# Mutations in a nanobody designed against a polymerase beta nucleotidyltransferase domain

The target is a polymerase beta nucleotidyltransferase domain-containing protein from Candidatus Wallbacteria.

Target sequence: MLSDSDRQVIIKCAKKYNVAMVILFGSAREVSDANDIDIGVKGLAPEHFFEFGWESCRDLSRPVDVIDLDDNCLFSRLAEKDGEVIYG

Starting nanobody, numbered sequentially along the chain: QVQLVESGGGLVQAGGSLRLSCAASGSISRIYGMGWYRQAPGKQREVVATSDIYGTTDYADSVKGRFTISRDNDKNTVDLQMNNLKPEDTADYYCRAFVARGDRIFSNYWGQGTQVTVSS

Computed backbone of the complex, before any changes:
Amino acid sequence: MLSDSDRQVIIKCAKKYNVAMVILFGSAREVSDANDIDIGVKGLAPEHFFEFGWESCRDLSRPVDVIDLDDNCLFSRLAEKDGEVIYG
Amino acid sequence: QVQLVESGGGLVQAGGSLRLSCAASGSISRIYGMGWYRQAPGKQREVVATSDIYGTTDYADSVKGRFTISRDNDKNTVDLQMNNLKPEDTADYYCRAFVARGDRIFSNYWGQGTQVTVSS
């Protein structure tokens, strides 16, 4: 599970890059000591994807994957099924 | 995948210097950036220094002017030169790599850490 401070880091980056939606999914939502967290984004300009990933992850204390849900329909289904919307 | 192995930690007197090294292996051509983080007992892990693929570096305020991050592309290493060490620099130090995976996936990896102890 992501801490409140980690969530705020992600939300700040989402506002900076004008992201439409951020969805937290995968094992991090359910297990506090999990090492893997999936952060899905919608409405992010493709040319800013790696900048967003860098800035949102740099200050986090946990390993995360950042996934562009606009171009990953399998992950989009997983995020919609099990995800927690944290922004948008 | 990227594997990270840290080295160079140890015991040093205040005012001394250490050089930490992190060797990256695996899918290293896709590394977007690397960094050093630290965690003192009972505290949260914090960023110390980062370096991206464009050579842009960033440092925590507490280490500016004392620590220098550098990359060696030929050896696939990232080093942290730590000068003028203080007891408050005592921590476990971790290497972190940020990796662009496939189309639109951004992942990161941690090393196992190396202990730095600064005695007064």

All structures and binding outcomes here come from computation, and none has been measured.

## Design 1: I105T

Mutating I to T at position 105 is predicted to weaken binding. In the starting nanobody, this CDR3 isoleucine rests against the target's I67 and F75. With threonine, the complex cannot be modelled reliably, and the smaller, polar side chain probably covers this hydrophobic patch poorly. The starting sequence remains the current lead.

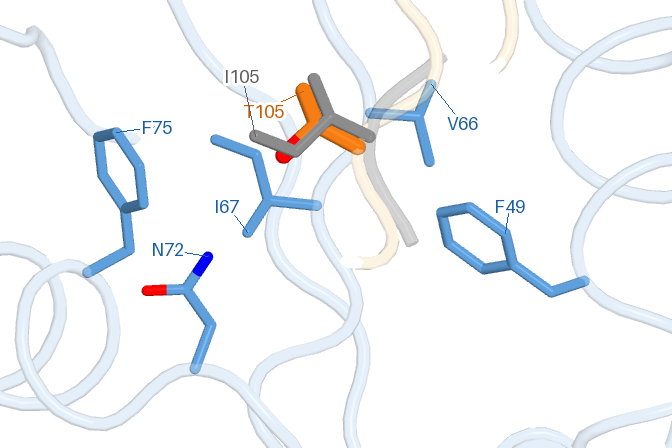
Binder mutation I105T near target I67 and F75, with the old side chain gray, the new one orange and target residues blue. Only one of the repeated predictions is pictured each time, with dashes for its possible hydrogen bonds; the discussion ignores those that don't recur across predictions.

## Design 2: N108D

The effect of N to D at position 108 is computed to be unfavorable for binding. The CDR3 asparagine lies against target P63 and hydrogen-bonds to the backbone of V64, whereas the mutant has no dependable placement. Aspartate is similar in size, but it cannot donate a side-chain hydrogen bond and may bring unwelcome charge near target D65.

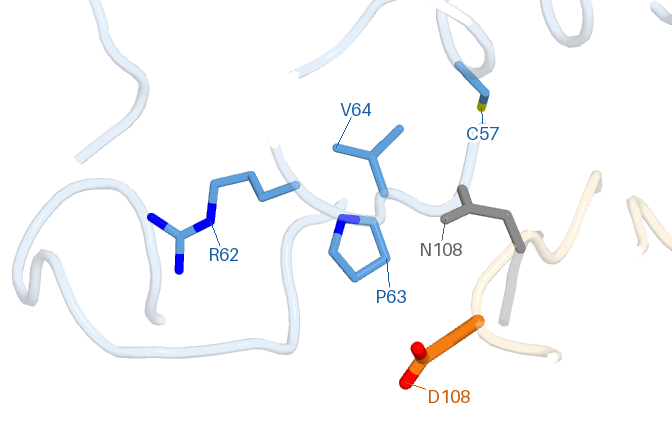
Binder mutation N108D with target C57, R62, P63 and V64.

## Design 3: F106R

Changing F to R at position 106 brings a decline in predicted binding. This CDR3 phenylalanine nestles among target F49, F50, G53, W54 and C57, while its backbone pairs with V66. The arginine variant's binding mode is uncertain, plausibly because a charged group is costly to bury in such nonpolar surroundings.

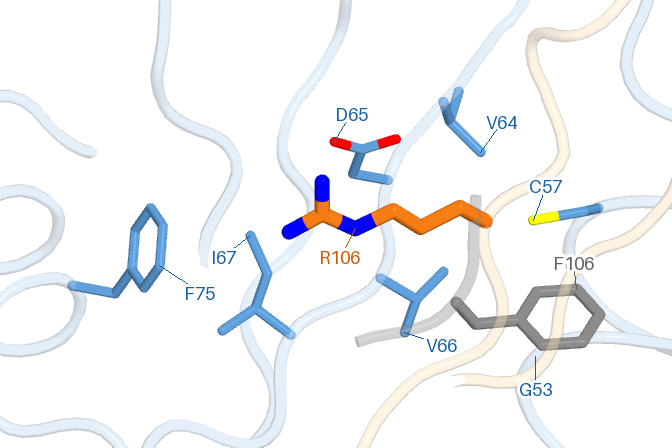
Binder mutation F106R, overlaid on the earlier pose, with target G53, C57, V66 and neighbors.

## Design 4: Y32V, R104Q and F106V

Together, Y to V at position 32, R to Q at position 104 and F to V at position 106 are predicted to destabilize binding. In the current lead, Y32 of CDR1 touches target F50 and W54, and R104 of CDR3 forms salt bridges with target D68 and D71. No convincing complex emerges. Losing aromatic surface at 32 and 106 or charge at 104 could each be responsible.

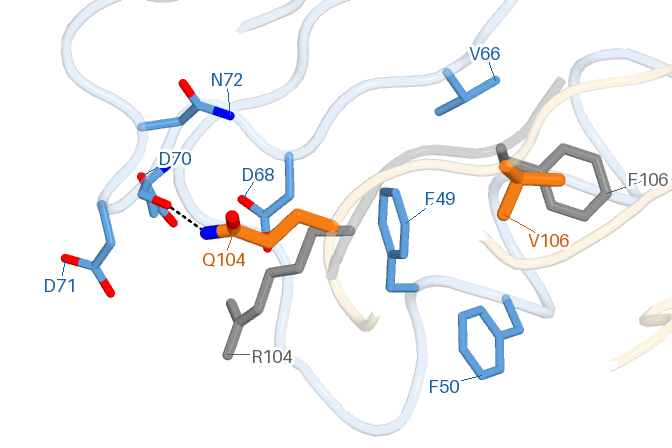
Binder mutations R104Q and F106V with target F49, F50, D68 and D71.

## Design 5: G33L

On this prediction, G to L at position 33 would make binding much weaker. The CDR1 glycine only grazes target W54, and the leucine variant cannot be placed with confidence. There may be no room for a side chain here, or the loop may need glycine's backbone freedom.

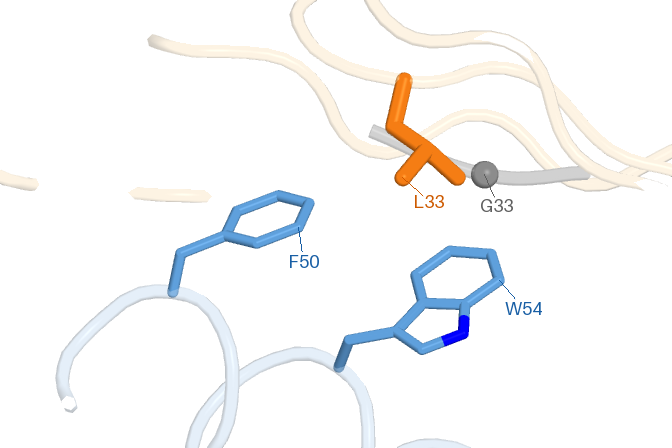
Binder mutation G33L with target F50 and W54.

## Design 6: D52W

Substituting D to W at position 52 is unfavorable for modelled binding. The CDR2 aspartate sits against target W54. An added indole could in principle stack there, but the mutant's pose is unresolved, suggesting that the ring crowds the site.

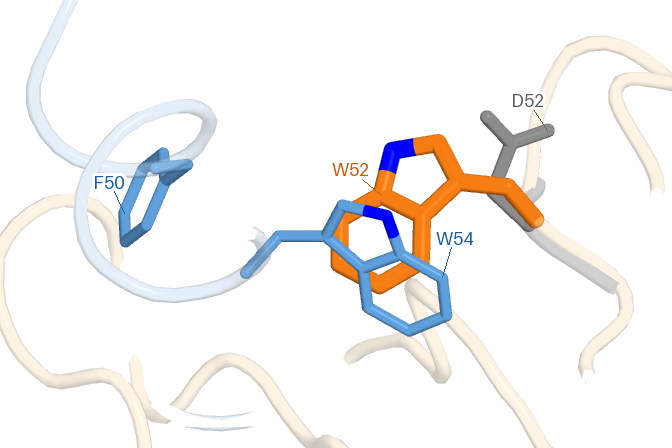
Binder mutation D52W, overlaid on the earlier pose, with target F50 and W54.

## Design 7: G102S

The mutation G to S at position 102 yields a large improvement in predicted binding. The CDR3 glycine makes no consistent contact, and serine merely brushes target F50. Binder R104, I105 and F106 even lose their packing against target P46, I67 and C57, respectively. The contacts therefore do not explain the gain, although serine may restrict the loop to a useful shape. This design becomes the current lead.

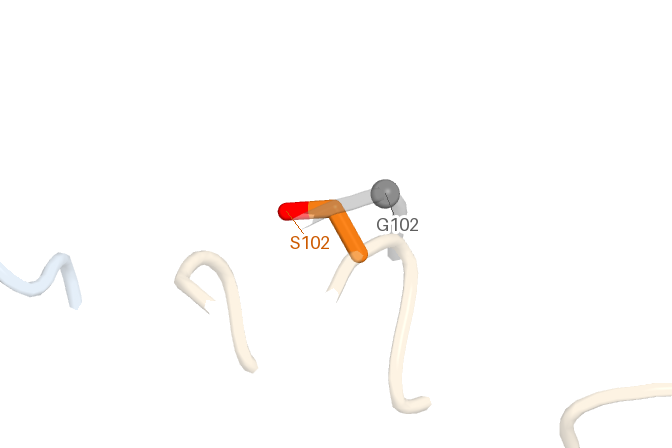
Binder mutation G102S, with no target residue close enough to be drawn.

## Design 8: A100P

Exchanging A to P at position 100 is expected to stabilize binding. Both residues lie against target F50, so the partner is unchanged. Proline retains a nonpolar surface while constraining the backbone, which may reduce the cost of ordering CDR3. P100 joins S102 in the current lead.

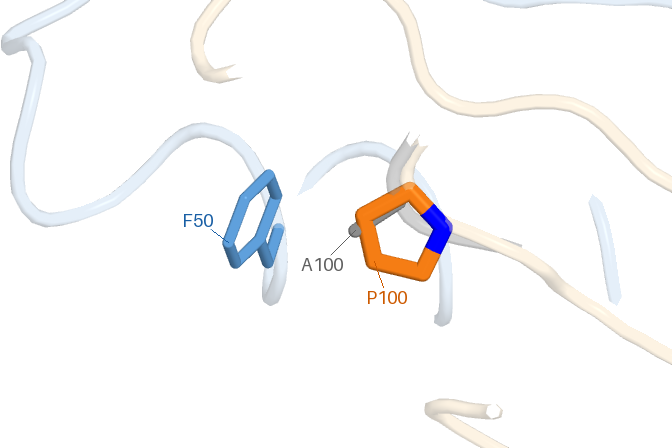
Binder mutation A100P with target F50.

## Design 9: G33F

According to the prediction, G to F at position 33 would weaken binding greatly. Glycine's marginal contact with target W54 gives way to an uncertain complex. As both aliphatic and aromatic replacements fare badly, bulk or the loss of glycine's flexibility is the likely difficulty.

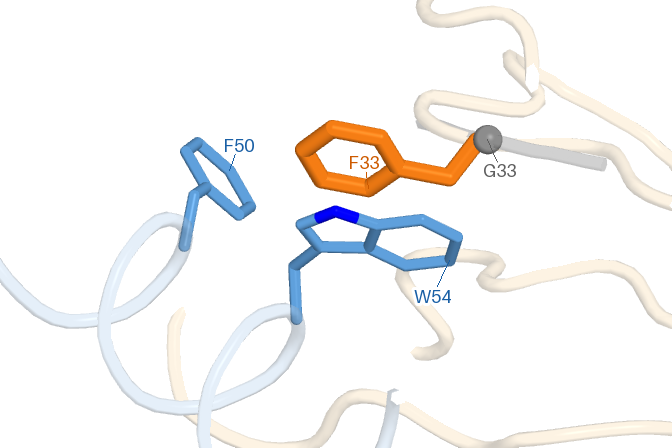
Binder mutation G33F with target F50 and W54.

## Design 10: N108Y

The computed effect of N to Y at position 108 is strongly unfavorable for binding. Asparagine still hydrogen-bonds to the backbone of target V64 in the current lead, but tyrosine leaves no trustworthy pose. Its ring may be too large where CDR3 runs close to the target's main chain.

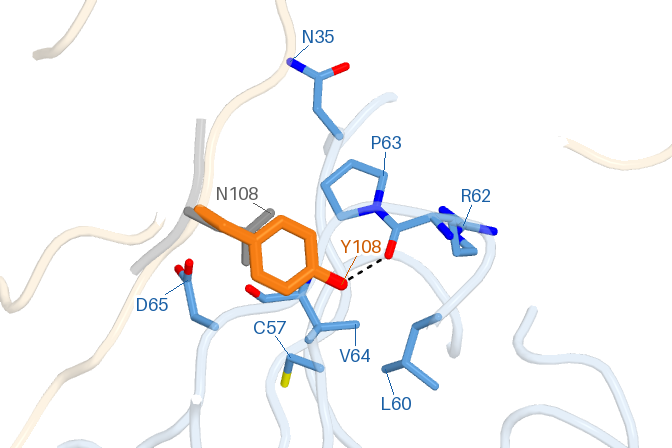
Binder mutation N108Y with target N35, P63, V64 and D65.

## Design 11: T50V, R96Q and N108G

Combining T to V at position 50, R to Q at position 96 and N to G at position 108 improves predicted binding. In CDR2, valine keeps threonine's packing against target W54 and R58 with a wholly nonpolar side chain. At the base of CDR3, Q96 gives up arginine's hydrogen bond to the backbone of target C57 and only skims P63. G108 replaces asparagine's bond to target V64 with a backbone-to-backbone one and also bonds to N35.

Elsewhere, framework Q44 meets target S61, and binder D58 packs against target R58 and recovers a salt bridge present at the start. A closer main-chain fit is a plausible explanation, but no mutation can be credited alone. All three enter the current lead.

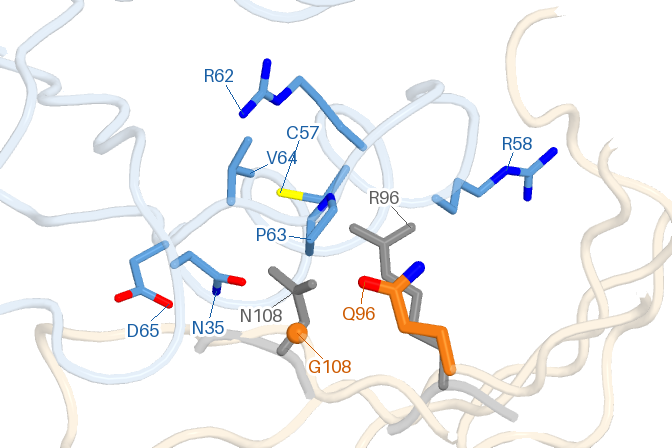
Binder mutations N108G and R96Q with target N35, C57, P63 and V64.

## Design 12: G108D

Mutating G to D at position 108 is predicted to be severely destabilizing for binding. Glycine's backbone bonds to target N35 and V64, whereas the aspartate variant has no well-defined placement. Together with the earlier aspartate and tyrosine results, this suggests a confined site that accepts neither negative charge nor bulk.

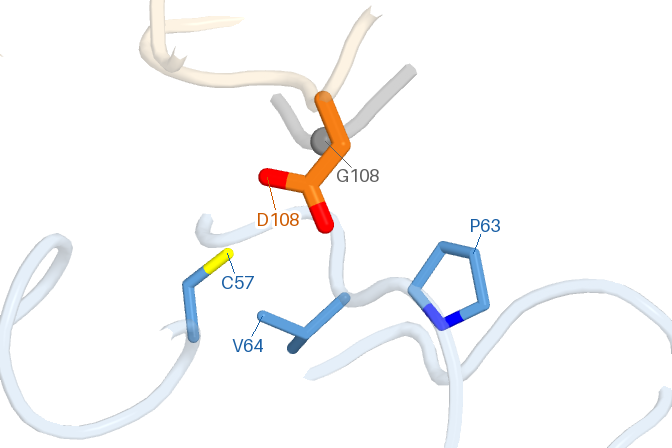
Binder mutation G108D with target C57, P63 and V64.

## Design 13: R104K

On this prediction, R to K at position 104 would leave binding about the same. Lysine preserves the packing, salt bridge and backbone pairing with target D68, along with the hydrogen bond to the backbone of D70, and it additionally touches N72. Either long, positive side chain appears to suit this acidic patch. The current lead keeps arginine.

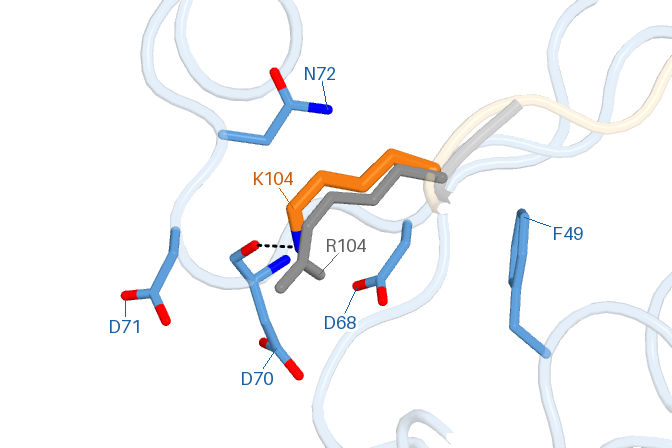
Binder mutation R104K with target D68, D70, D71 and N72.

## Design 14: V50T, D103R and F106L

The joint effect of V to T at position 50, D to R at position 103 and F to L at position 106 is unfavorable for predicted binding. T50 retains target W54 but loses R58, while CDR3 position 103 stays at the fringe of target F49 and F50. L106 keeps target F50, G53 and the backbone bond to V66, but no longer reaches F49 or W54.

Binder Q44 and D58 also lose their contacts, although R104 regains target P46 and D71, and I105 regains I67. Thinner packing along the target's aromatic helix may outweigh these gains, but the mutations cannot be separated.

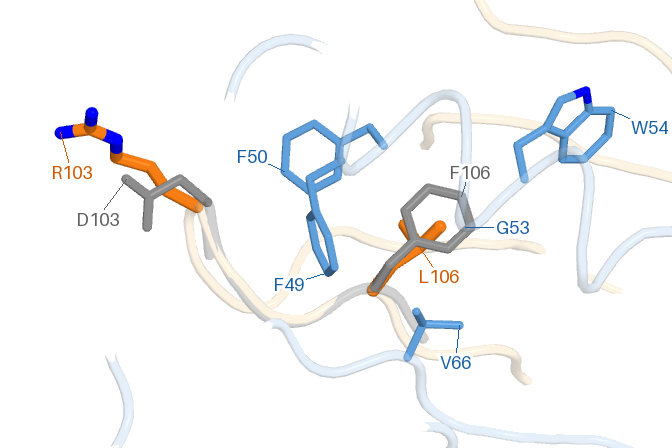
Binder mutations F106L and D103R with target F49, F50, G53 and W54.

## Design 15: S107L

Changing S to L at position 107 produces a steep decline in computed binding. The CDR3 serine hydrogen-bonds to target D65, whereas leucine only presses against it, probably shielding the carboxylate without supplying a polar partner. Binder R104 trades its bond to target D70 for a salt bridge with D71. New contacts from binder R45 to target S61 and from the G108 backbone to D65 apparently do not compensate.

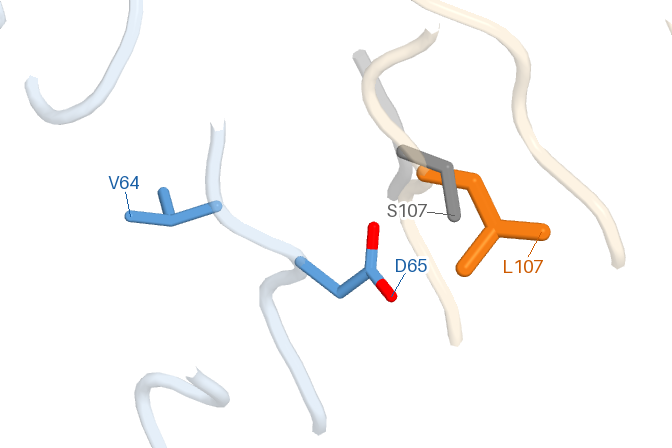
Binder mutation S107L with target V64 and D65.

## Design 16: D103R, F106L and G108D

In combination, D to R at position 103, F to L at position 106 and G to D at position 108 are expected to destabilize binding markedly. R103 remains peripheral, near target F49, and L106 loses target G53 and W54. D108 keeps the backbone bond to target V64 but loses N35 and lies against C57 and P63.

Binder Q44, D52 and F98 lose target S61, W54 and R58, respectively, while F98, R104 and W110 gain G53, D71 and S61. G108D alone already causes a large predicted decline, so it may account for much of this one.

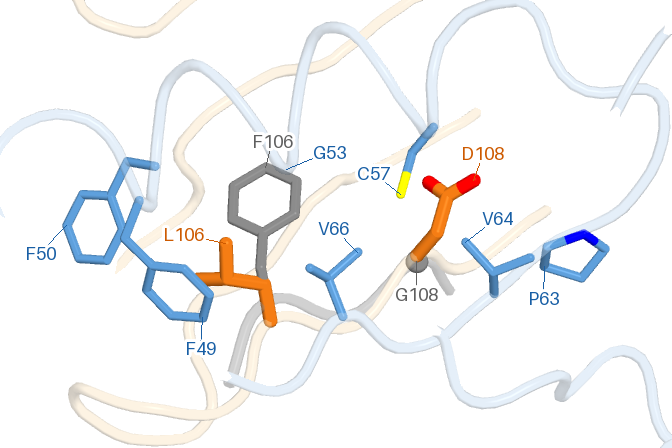
Binder mutations F106L and G108D with target F49, F50, C57, P63 and V64.

## Design 17: S51R

The prediction indicates that S to R at position 51 would make little difference to binding. Both CDR2 residues have only glancing contact with target W54, so the larger side chain probably points away from the interface. Binder D58 stops packing against target R58, without evident cost. The current lead keeps serine.

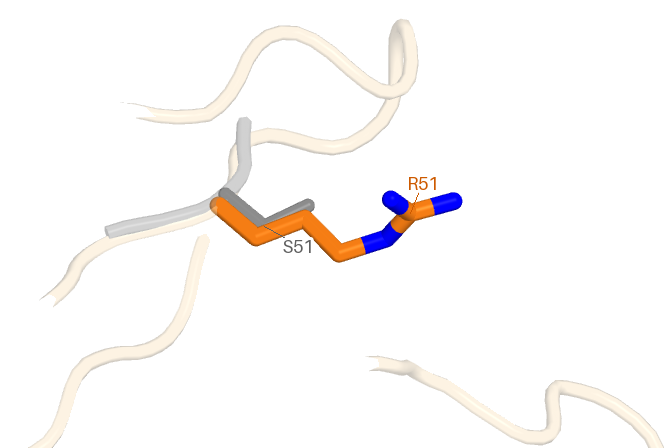
Binder mutation S51R, with no target residue close enough to be drawn.

## What the predictions favor

Design 11 is the best overall, carrying T50V, R96Q, A100P, G102S and N108G. Its interface is modelled with confidence, and its predicted binding is far better than that of the starting nanobody.

Final sequence: QVQLVESGGGLVQAGGSLRLSCAASGSISRIYGMGWYRQAPGKQREVVAVSDIYGTTDYADSVKGRFTISRDNDKNTVDLQMNNLKPEDTADYYCQAFVPRSDRIFSGYWGQGTQVTVSS

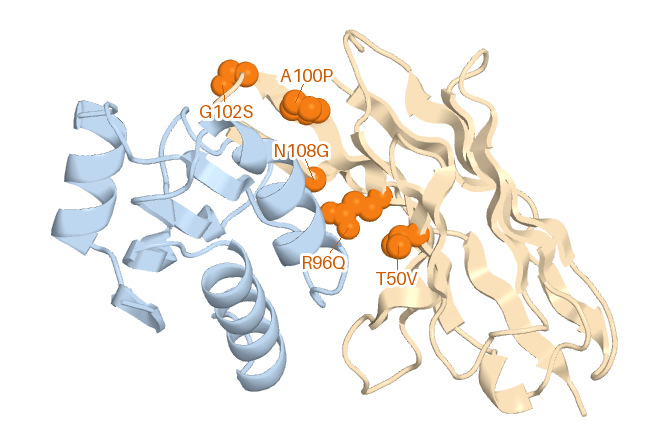
The final complex, with the target pale blue, the binder pale orange and side chains that differ from the start as orange spheres.

The predictions favor aromatic and nonpolar coverage of the target helix spanning F49 to R58, supplied by binder Y32, V50, F98, P100 and especially F106. Nearby, hydrophobic I105 suits target F75. CDR3 also follows the target's main chain, with positions 104, 106 and 108 pairing with D68, V66 and V64. Glycine at 108 accommodates this arrangement, while S102 and P100 may help hold the loop in shape.

The target's charged residues are best met by complementary partners: arginine or lysine at 104 for D68, and serine at 107, alongside R101, for D65. Binder D58 pairs with target R58.

The predictions argue against bulky replacements at binder positions 33, 52 and 108, negative charge at 108, a small polar residue at 105, arginine at 106, and a hydrophobic side chain in place of the hydroxyl at 107.